# Substitutions in a nanobody against a PadR family regulator

The surface covered by this nanobody was built from helices, adjoining strands and loops of a PadR family transcriptional regulator from Actinoplanes. Tyrosines lay among arginines and a few acidic residues, offering rings to pack against alongside charged and hydrogen-bonding groups.

Target sequence: MDTTQLLKGVLDLACLAALRDEDGYGYDILRRLRTAGLTEVGDASVYGTLRRLFNAGLLTTYVVPSDEGPHRKYYALNPAGRAELQRSGKVWHGFASTMDDLLRERETA

Starting nanobody: QVQLVQSGGGLVQAGGSLRLSCAASVRLFSIDVMGWYRQAPGKQRELVADISVDGITNYADSGKGRFTISRDNAKNTVYLQMNRLKPEDTAVYYCHALWEDDFTDEAWGQGTQVTVSS

Predicted structure:
Amino acid sequence: MDTTQLLKGVLDLACLAALRDEDGYGYDILRRLRTAGLTEVGDASVYGTLRRLFNAGLLTTYVVPSDEGPHRKYYALNPAGRAELQRSGKVWHGFASTMDDLLRERETA
Amino acid sequence: QVQLVQSGGGLVQAGGSLRLSCAASVRLFSIDVMGWYRQAPGKQRELVADISVDGITNYADSGKGRFTISRDNAKNTVYLQMNRLKPEDTAVYYCHALWEDDFTDEAWGQGTQVTVSS
């Protein structure tokens, strides 16, 4: 199991987390994930995830006009998205704690 | 449909340089991400570099410090300057573009061979 396979299960949570403190367009989110260490994440996967989260009612979008080029579509967490980030974060922490326990070397009595 | 037309490439001796170009057809929306991937025989296609519409760049470790990506948004064209080429850089190089309108969509160029001899 490599990082790409592991990421498939948590990309929704990662994208929500990347939007926690600042809105962004797709490349902003991709860059935040890469900077955090998820360097193998693909651009199509991130953009597709953001669209799915928007369609699920967890994000809002707005368009920023550009004087020198086409407009950009920004994503933001709405209240439902912030609630889902908190909920999914707790699920992840519980899962990660369970996996850490399972992977711990056994002590003999 | 967006078409990506590549130019550049070819045979070069180790230590040499090449510049790849890729132009996209006219579009209604900006291309969010343009980039270059490569595929050596028997290997998976891998990212070399990409660049956002704002000029923010990302480089894979294999080419970091030797390759420079740039784009001309007025021409919808992306460039890859490859310096100090090594035999390990031998591959087919593919241009890639990703954009978002009502849907997320992407396009790939036809590929160009880069061969670096010892």
């Amino acid at each position: 199991m490599d990082t790409t396979q592991l990421l498939k299960g948590v990309l929704d949570l990662a994208c929500l987390a990347a939007l926690r403190d600042e809105d962004g367009y797709g490349y902003d989110i991709l860059r935040r994930l890469r900077t955090a260490g998820l360097t193998e994440v693909g651009d199509a996967s991130v953009y597709g995830t953001l669209r799915r989260l928007f369609n699920a009612g967890l994000l809002t979008t707005y368009v920023v006009p550009s004087d020198e080029g086409p407009h950009r579509k920004y994503y933001a967490l709405n209240p439902a998205g912030r609630a889902e980030l908190q909920r999914s974060g707790k699920v992840w922490h519980g899962f990660a704690s369970t996996m850490d326990d399972l992977l711990r070397e056994r002590e003999t009595a | 449909q967006v078409q990506l037309v590549q130019s550049g490439g070819g045979l070069v001796q180790a230590g040499g340089s090449l510049r790849l170009s890729c132009a996209a057809s006219v579009r209604l929306f900006s291309i969010d991400v343009m980039g270059w991937y490569r595929q050596a025989p028997g290997k998976q296609r891998e990212l070399v570099a990409d660049i956002s519409v704002d000029g923010i760049t990302n480089y894979a470790d294999s080419g970091k410090g030797r390759f420079t990506i740039s784009r001309d948004n007025a021409k919808n064209t992306v460039y890859l300057q490859m310096n100090r080429l090594k035999p390990e850089d031998t591959a087919v190089y593919y241009c890639h573009a990703l954009w978002e309108d009502d849907f997320t969509d992407e396009a790939w160029g036809q590929g160009t061979q880069v061969t670096v001899s010892s």

Every structure and effect described here came from a model's prediction and assessment of the interface, and none was measured. Numbering is sequential along each chain, with no antibody scheme.

At the start, the binder's CDR2 lay over target Y27 and reached Y25, R31, R34 and R72, while CDR3 covered target D43, A44 and Y47. CDR1 met target Y27, Y47 and P70. A script made each round's substitutions in the best design so far, called the baseline.

## Round 1: N to Y at position 58

N to Y at position 58, in CDR2, was predicted to be advantageous. Both side chains packed against target R34, so the partner did not change. A ring offers a broader face to an arginine than a small amide does, which may explain the gain. Y58 entered the baseline.

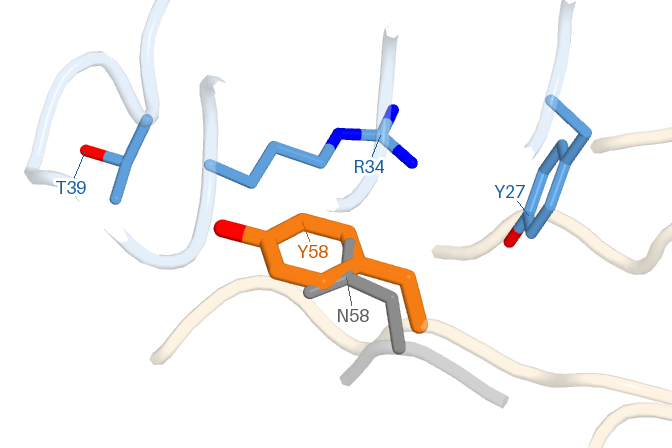
N to Y at position 58, with the old side chain gray, the new one orange, and target Y27, R34 and T39 blue. In every panel, a dashed line is a polar contact in that particular model; the discussion ignores those that don't recur across predictions.

## Round 2: I to D at position 56, T to V at position 104

Together, I to D at position 56 and T to V at position 104 were predicted to be advantageous, and both were kept. Binder I56 had rested on target Y27 and R31. D56 stayed against Y27, lost the backbone hydrogen bond to it, and formed a salt bridge with R31, although it sat near the like charge of target D28. In CDR3, V104 met target Y47 as threonine had. Either charge pairing or a less polar surface against that ring could have helped.

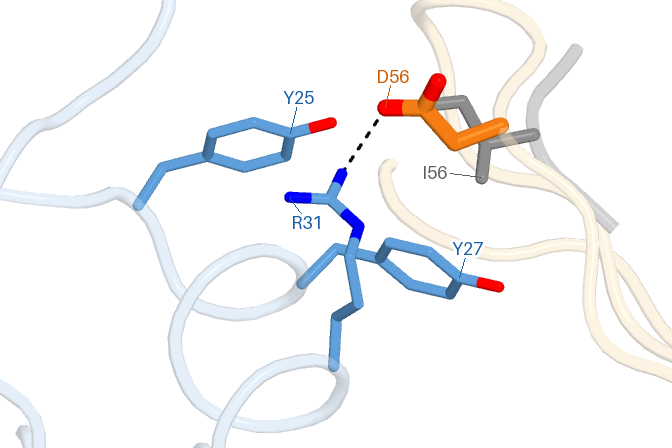
I to D at position 56, beside target Y25, Y27 and R31.

## Round 3: D to I at position 56, Y to M at position 58

D to I at position 56 with Y to M at position 58 was predicted to be damaging. Binder M58 spread across target Y27, L30, R31 and R34, while I56 regained its original contacts and gave up the salt bridge to R31. Wider contact apparently did not compensate for losing the charge, the ring or both. The baseline stood.

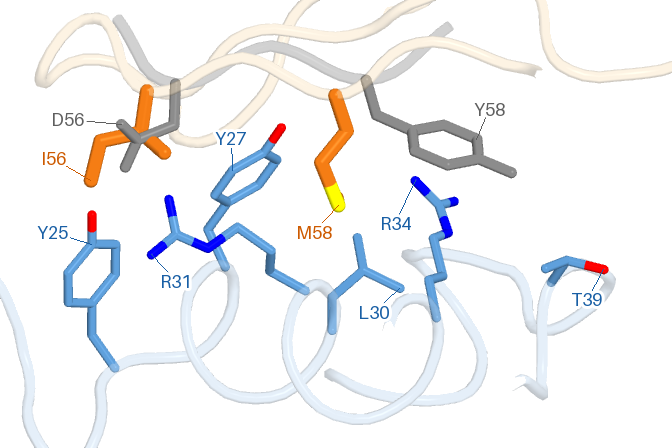
D to I at position 56 and Y to M at position 58, with target Y25, Y27, L30, R31, R34 and T39.

## Round 4: F to S at position 29, I to L at position 31

In CDR1, F to S at position 29 and I to L at position 31 were predicted to be tolerated, with no clear change. Binder F29 had leaned on target P70, whereas serine hydrogen-bonded to the backbone of target E68, perhaps an even trade. Neither residue at binder position 31 touched the target consistently. The pair was not kept.

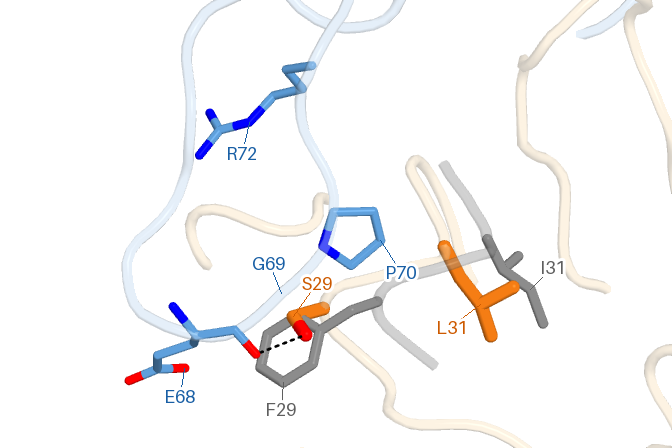
F to S at position 29 and I to L at position 31, near target E68, G69, P70 and R72.

## Round 5: Y to K at position 58

Y to K at position 58 was predicted to be severely damaging. The variant could not be placed reliably on the target, so its contacts were unknown. Lysine would bring a positive charge to where the ring had met target R34, making repulsion a plausible cause. The binder retained Y58.

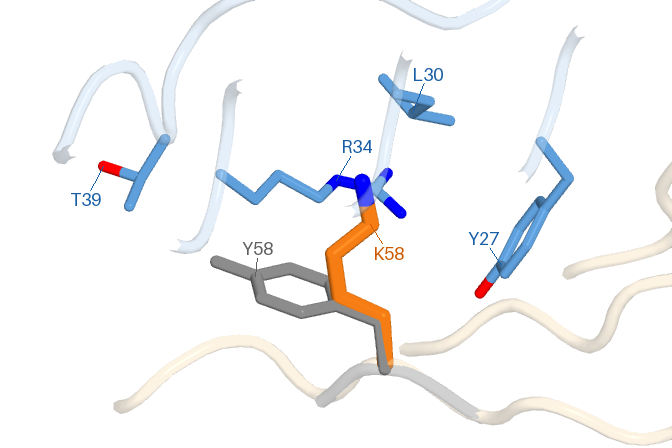
Y to K at position 58, laid onto the baseline pose with target Y27, L30, R34 and T39.

## Round 6: F to S at position 29, D to G at position 105

Pairing F to S at position 29 with D to G at position 105 was predicted to be neutral, leaving the baseline unchanged. Binder S29 again exchanged contact with target P70 for E68. Position 105, in CDR3, had no persistent partner before or after, consistent with its side chain contributing little.

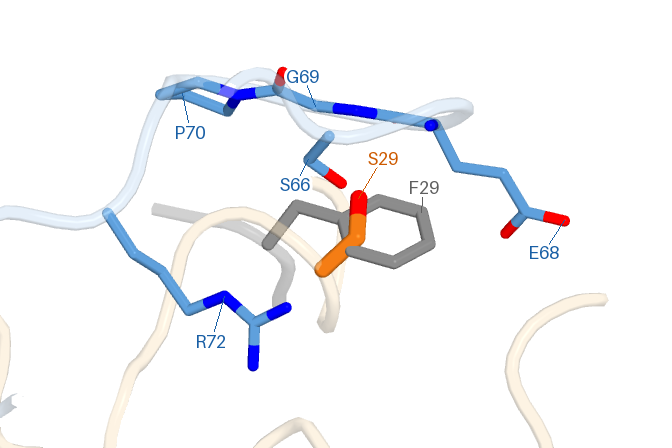
F to S at position 29, with target S66, E68, G69, P70 and R72.

## Round 7: R to K at position 27

R to K at binder position 27 was predicted to be tolerated without benefit and was not adopted. This CDR1 substitution preserved the positive charge, and neither side chain engaged the target steadily.

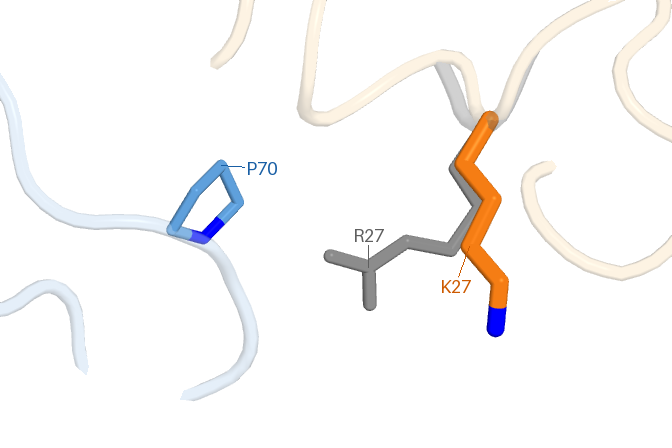
R to K at binder position 27, shown with target P70.

## Round 8: L to I at position 98, E to G at position 100

A strongly damaging effect was predicted for L to I at position 98 with E to G at position 100. In the baseline CDR3, L98 lay against target D43, A44 and Y47, while E100 formed salt bridges with target R51 and K73 and a hydrogen bond to Y75. The variant gave no dependable complex and was dropped. Glycine cannot make those side-chain bonds and may loosen the loop, but isoleucine's different branching could also have mattered.

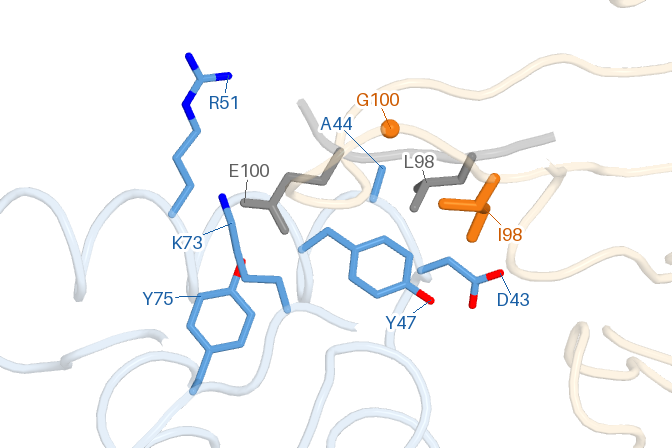
L to I at position 98 and E to G at position 100, with target D43, A44, Y47, R51, K73 and Y75.

## Round 9: D to L at position 54, D to G at position 102

D to L at position 54 and D to G at position 102 were jointly predicted to be advantageous and joined the baseline. Binder D54 had hydrogen-bonded to target Y25, whereas leucine packed against Y25 and R72. Its CDR2 neighbours also engaged further: S52 packed against Y25, D56 hydrogen-bonded to it, and D50 gained a backbone hydrogen bond with target Y27.

In CDR3, G102 preserved a backbone hydrogen bond to target R51, although binder E100 and D101 lost some contacts. A closer CDR2 fit is a reasonable explanation, but the glycine's share could not be separated.

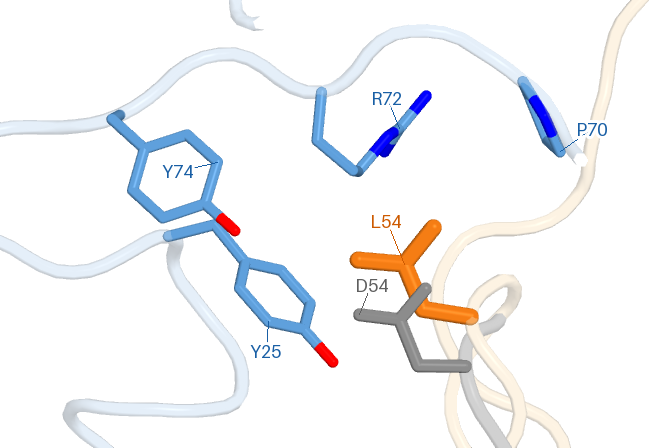
D to L at position 54, among target Y25, P70, R72 and Y74.

## Round 10: G to D at position 102, V to Y at position 104

G to D at position 102 with V to Y at position 104 was predicted to be damaging and was discarded. Binder V104 had fitted against target A44, Y47 and R51; tyrosine reached G48 in place of R51. Binder D102 kept the backbone bond to R51, but E100 lost its salt bridge there. The larger ring, the restored aspartate or both may have shifted CDR3 on this helix.

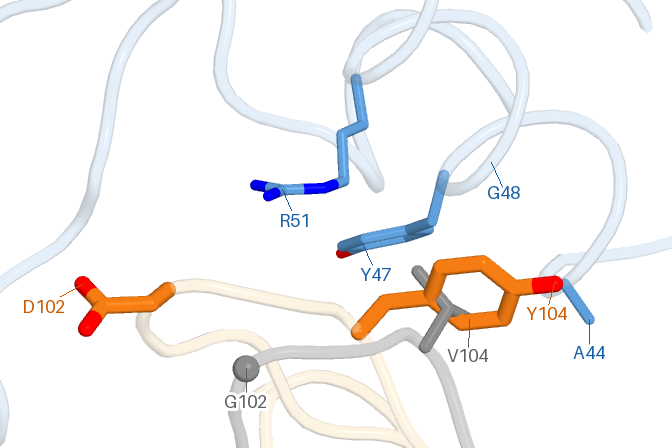
G to D at position 102 and V to Y at position 104, against target A44, Y47, G48 and R51.

## Round 11: S to R at position 52

S to R at position 52 was predicted to be highly damaging. The small CDR2 serine had nestled against target Y25 and Y27, hydrogen-bonding to Y25. No trustworthy arrangement emerged with arginine, which was probably too large for that space. S52 stayed.

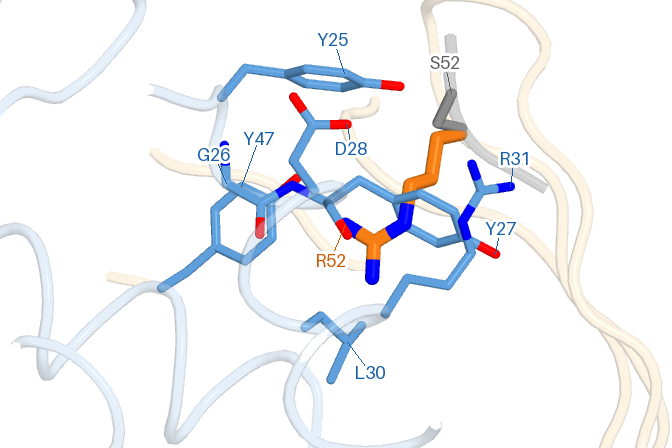
S to R at position 52, laid onto the baseline pose with target Y25, G26, Y27, D28, L30, R31 and Y47.

## Round 12: Y to F at position 58

Y to F at position 58 was predicted to be tolerated, performing about as well as the baseline. Phenylalanine preserved both the packing against target R34 and the backbone hydrogen bond to target Y27. This suggested that the ring mattered and the hydroxyl was dispensable. With nothing gained, the binder kept Y58.

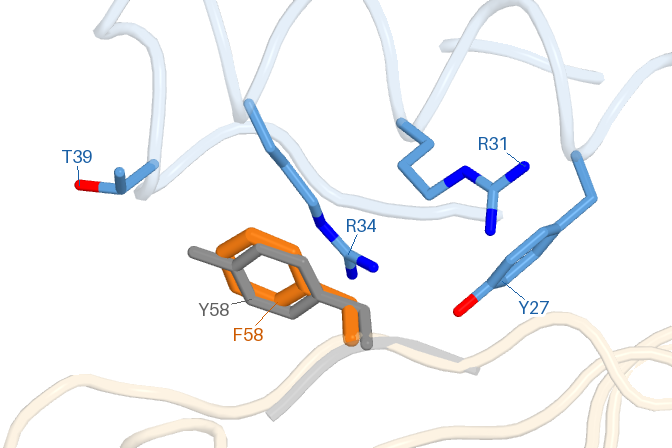
Y to F at position 58, beside target Y27, R31, R34 and T39.

## Round 13: S to L at position 30, L to F at position 54

Little change was predicted from S to L at position 30 with L to F at position 54, and neither was carried forward. Binder position 30 had no stable target contact in either form. F54 held on to target Y25 and R72 and extended to P70 and H71. The site seemed to have room for a larger hydrophobic group, without evident reward.

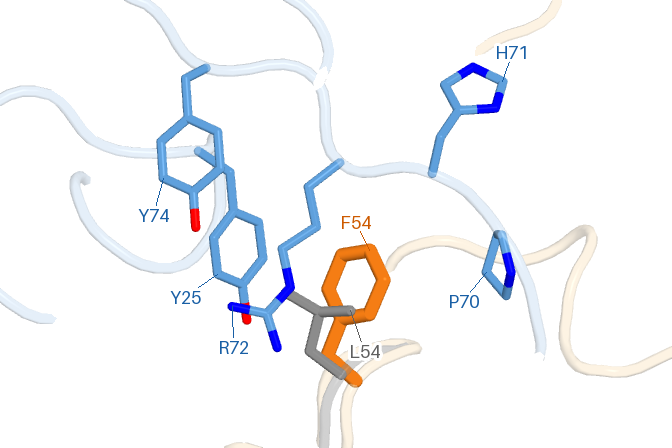
L to F at position 54, with target Y25, P70, H71, R72 and Y74.

## Round 14: L to D at position 54, E to D at position 106

L to D at position 54 combined with E to D at position 106 was predicted to be damaging. Binder D54 hydrogen-bonded to target Y25 and formed a salt bridge with R72, while the shorter D106 in CDR3 no longer approached the like charge of target D43. Both looked favorable locally, but binder positions 52 and 54 stopped packing against Y25, and CDR2 lost backbone bonds to target Y27 and R31. Those losses may have weighed more. The baseline was retained.

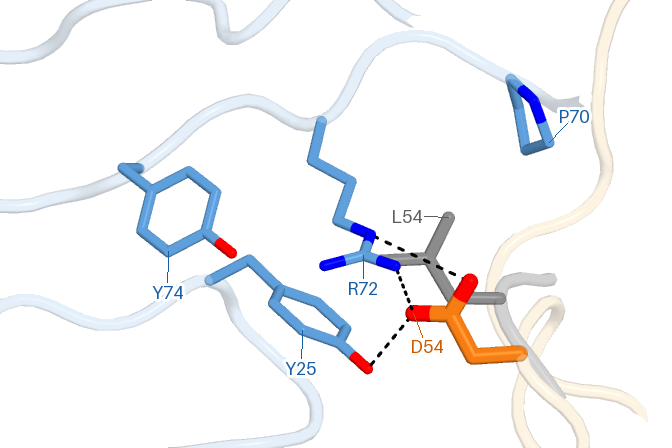
L to D at position 54, near target Y25, P70, R72 and Y74.

## Round 15: S to N at position 52, L to N at position 54

The prediction for S to N at position 52 with L to N at position 54 was a damaging one, so the pair was set aside. Both asparagines hydrogen-bonded to target Y25, and N54 also bonded to target R72, but neither packed against Y25 as its predecessor had. Binder D50 lost its backbone bond with target Y27. Polar bonds again seemed a poor replacement for close packing.

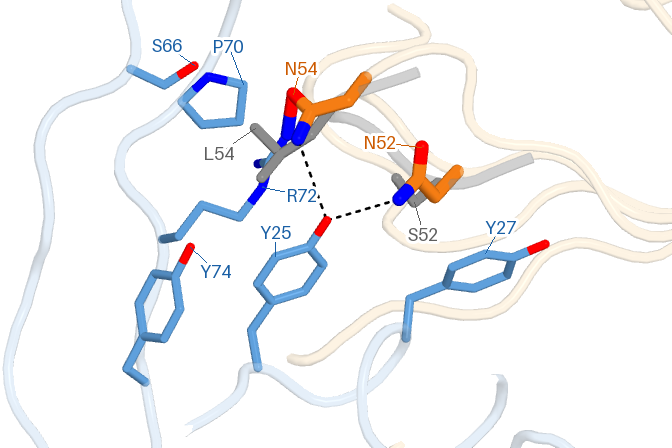
S to N at position 52 and L to N at position 54, with target Y25, Y27, S66, P70, R72 and Y74.

## Round 16: S to T at position 52, E to G at position 100

S to T at position 52 with E to G at position 100 was predicted to be severely damaging, and the baseline held. The binder's placement became too uncertain to read contacts. Threonine might have crowded target Y25 and Y27, while glycine removed the side chain that had rested on target Y47 and paired with R51. Either could have been responsible.

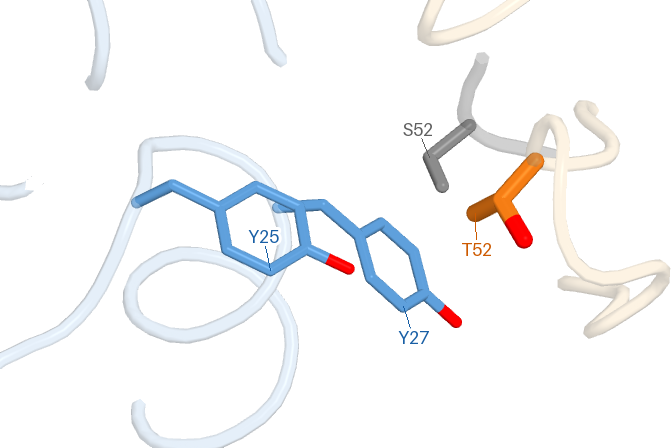
S to T at position 52, beside target Y25 and Y27.

## Round 17: D to I at position 56, Y to N at position 58

D to I at position 56 and Y to N at position 58, both returns to starting residues, were predicted to be strongly damaging and were rejected. No reliable complex was obtained. The pair removed the carboxylate near target Y25 and R31 and the ring against R34. The starting design had formed a modelled interface with these same residues, so their effect may have depended on the surrounding sequence.

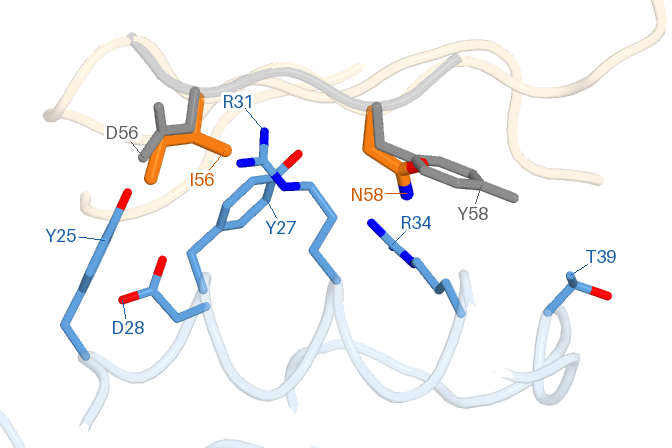
D to I at position 56 and Y to N at position 58, laid onto the baseline pose with target Y25, Y27, D28, R31, R34 and T39.

## The final design

The best design was the baseline from round 9, carrying L54, D56, Y58, G102 and V104. It was predicted to be far better than the start, and its interface was modelled with confidence.

Final nanobody: QVQLVQSGGGLVQAGGSLRLSCAASVRLFSIDVMGWYRQAPGKQRELVADISVLGDTYYADSGKGRFTISRDNAKNTVYLQMNRLKPEDTAVYYCHALWEDGFVDEAWGQGTQVTVSS

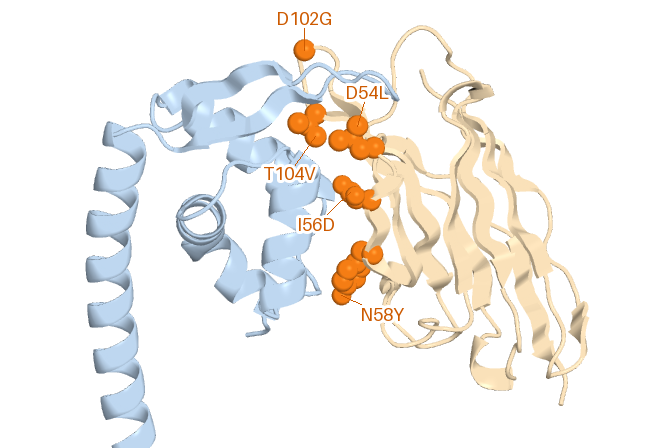
The final complex, with the target pale blue, the binder pale orange, and side chains that differ from the start as orange spheres.

## What the predictions favored

The predictions favored a CDR2 fitted closely around target Y25 and Y27, supported by binder V33 and D50. The clearest preference was an aromatic ring at binder position 58 against target R34, and the small S52 fared better than every variant that replaced it. Paired substitutions pointed to leucine or phenylalanine at position 54, against target Y25 and R72, and to aspartate at position 56, near target R31.

In CDR3, the favored combination placed L98 and a compact V104 against target A44 and Y47, with E100 and the backbone of G102 engaging target R51. None of these was tested alone. The substitutions tried in CDR1 and at position 105 made little difference.

The predictions argued against lysine at position 58, extra bulk at 52 and, less certainly, a small polar residue at 54, glycine at 100 or a large ring at 104. Added salt bridges and hydrogen bonds were not enough when the packing around target Y25 was lost.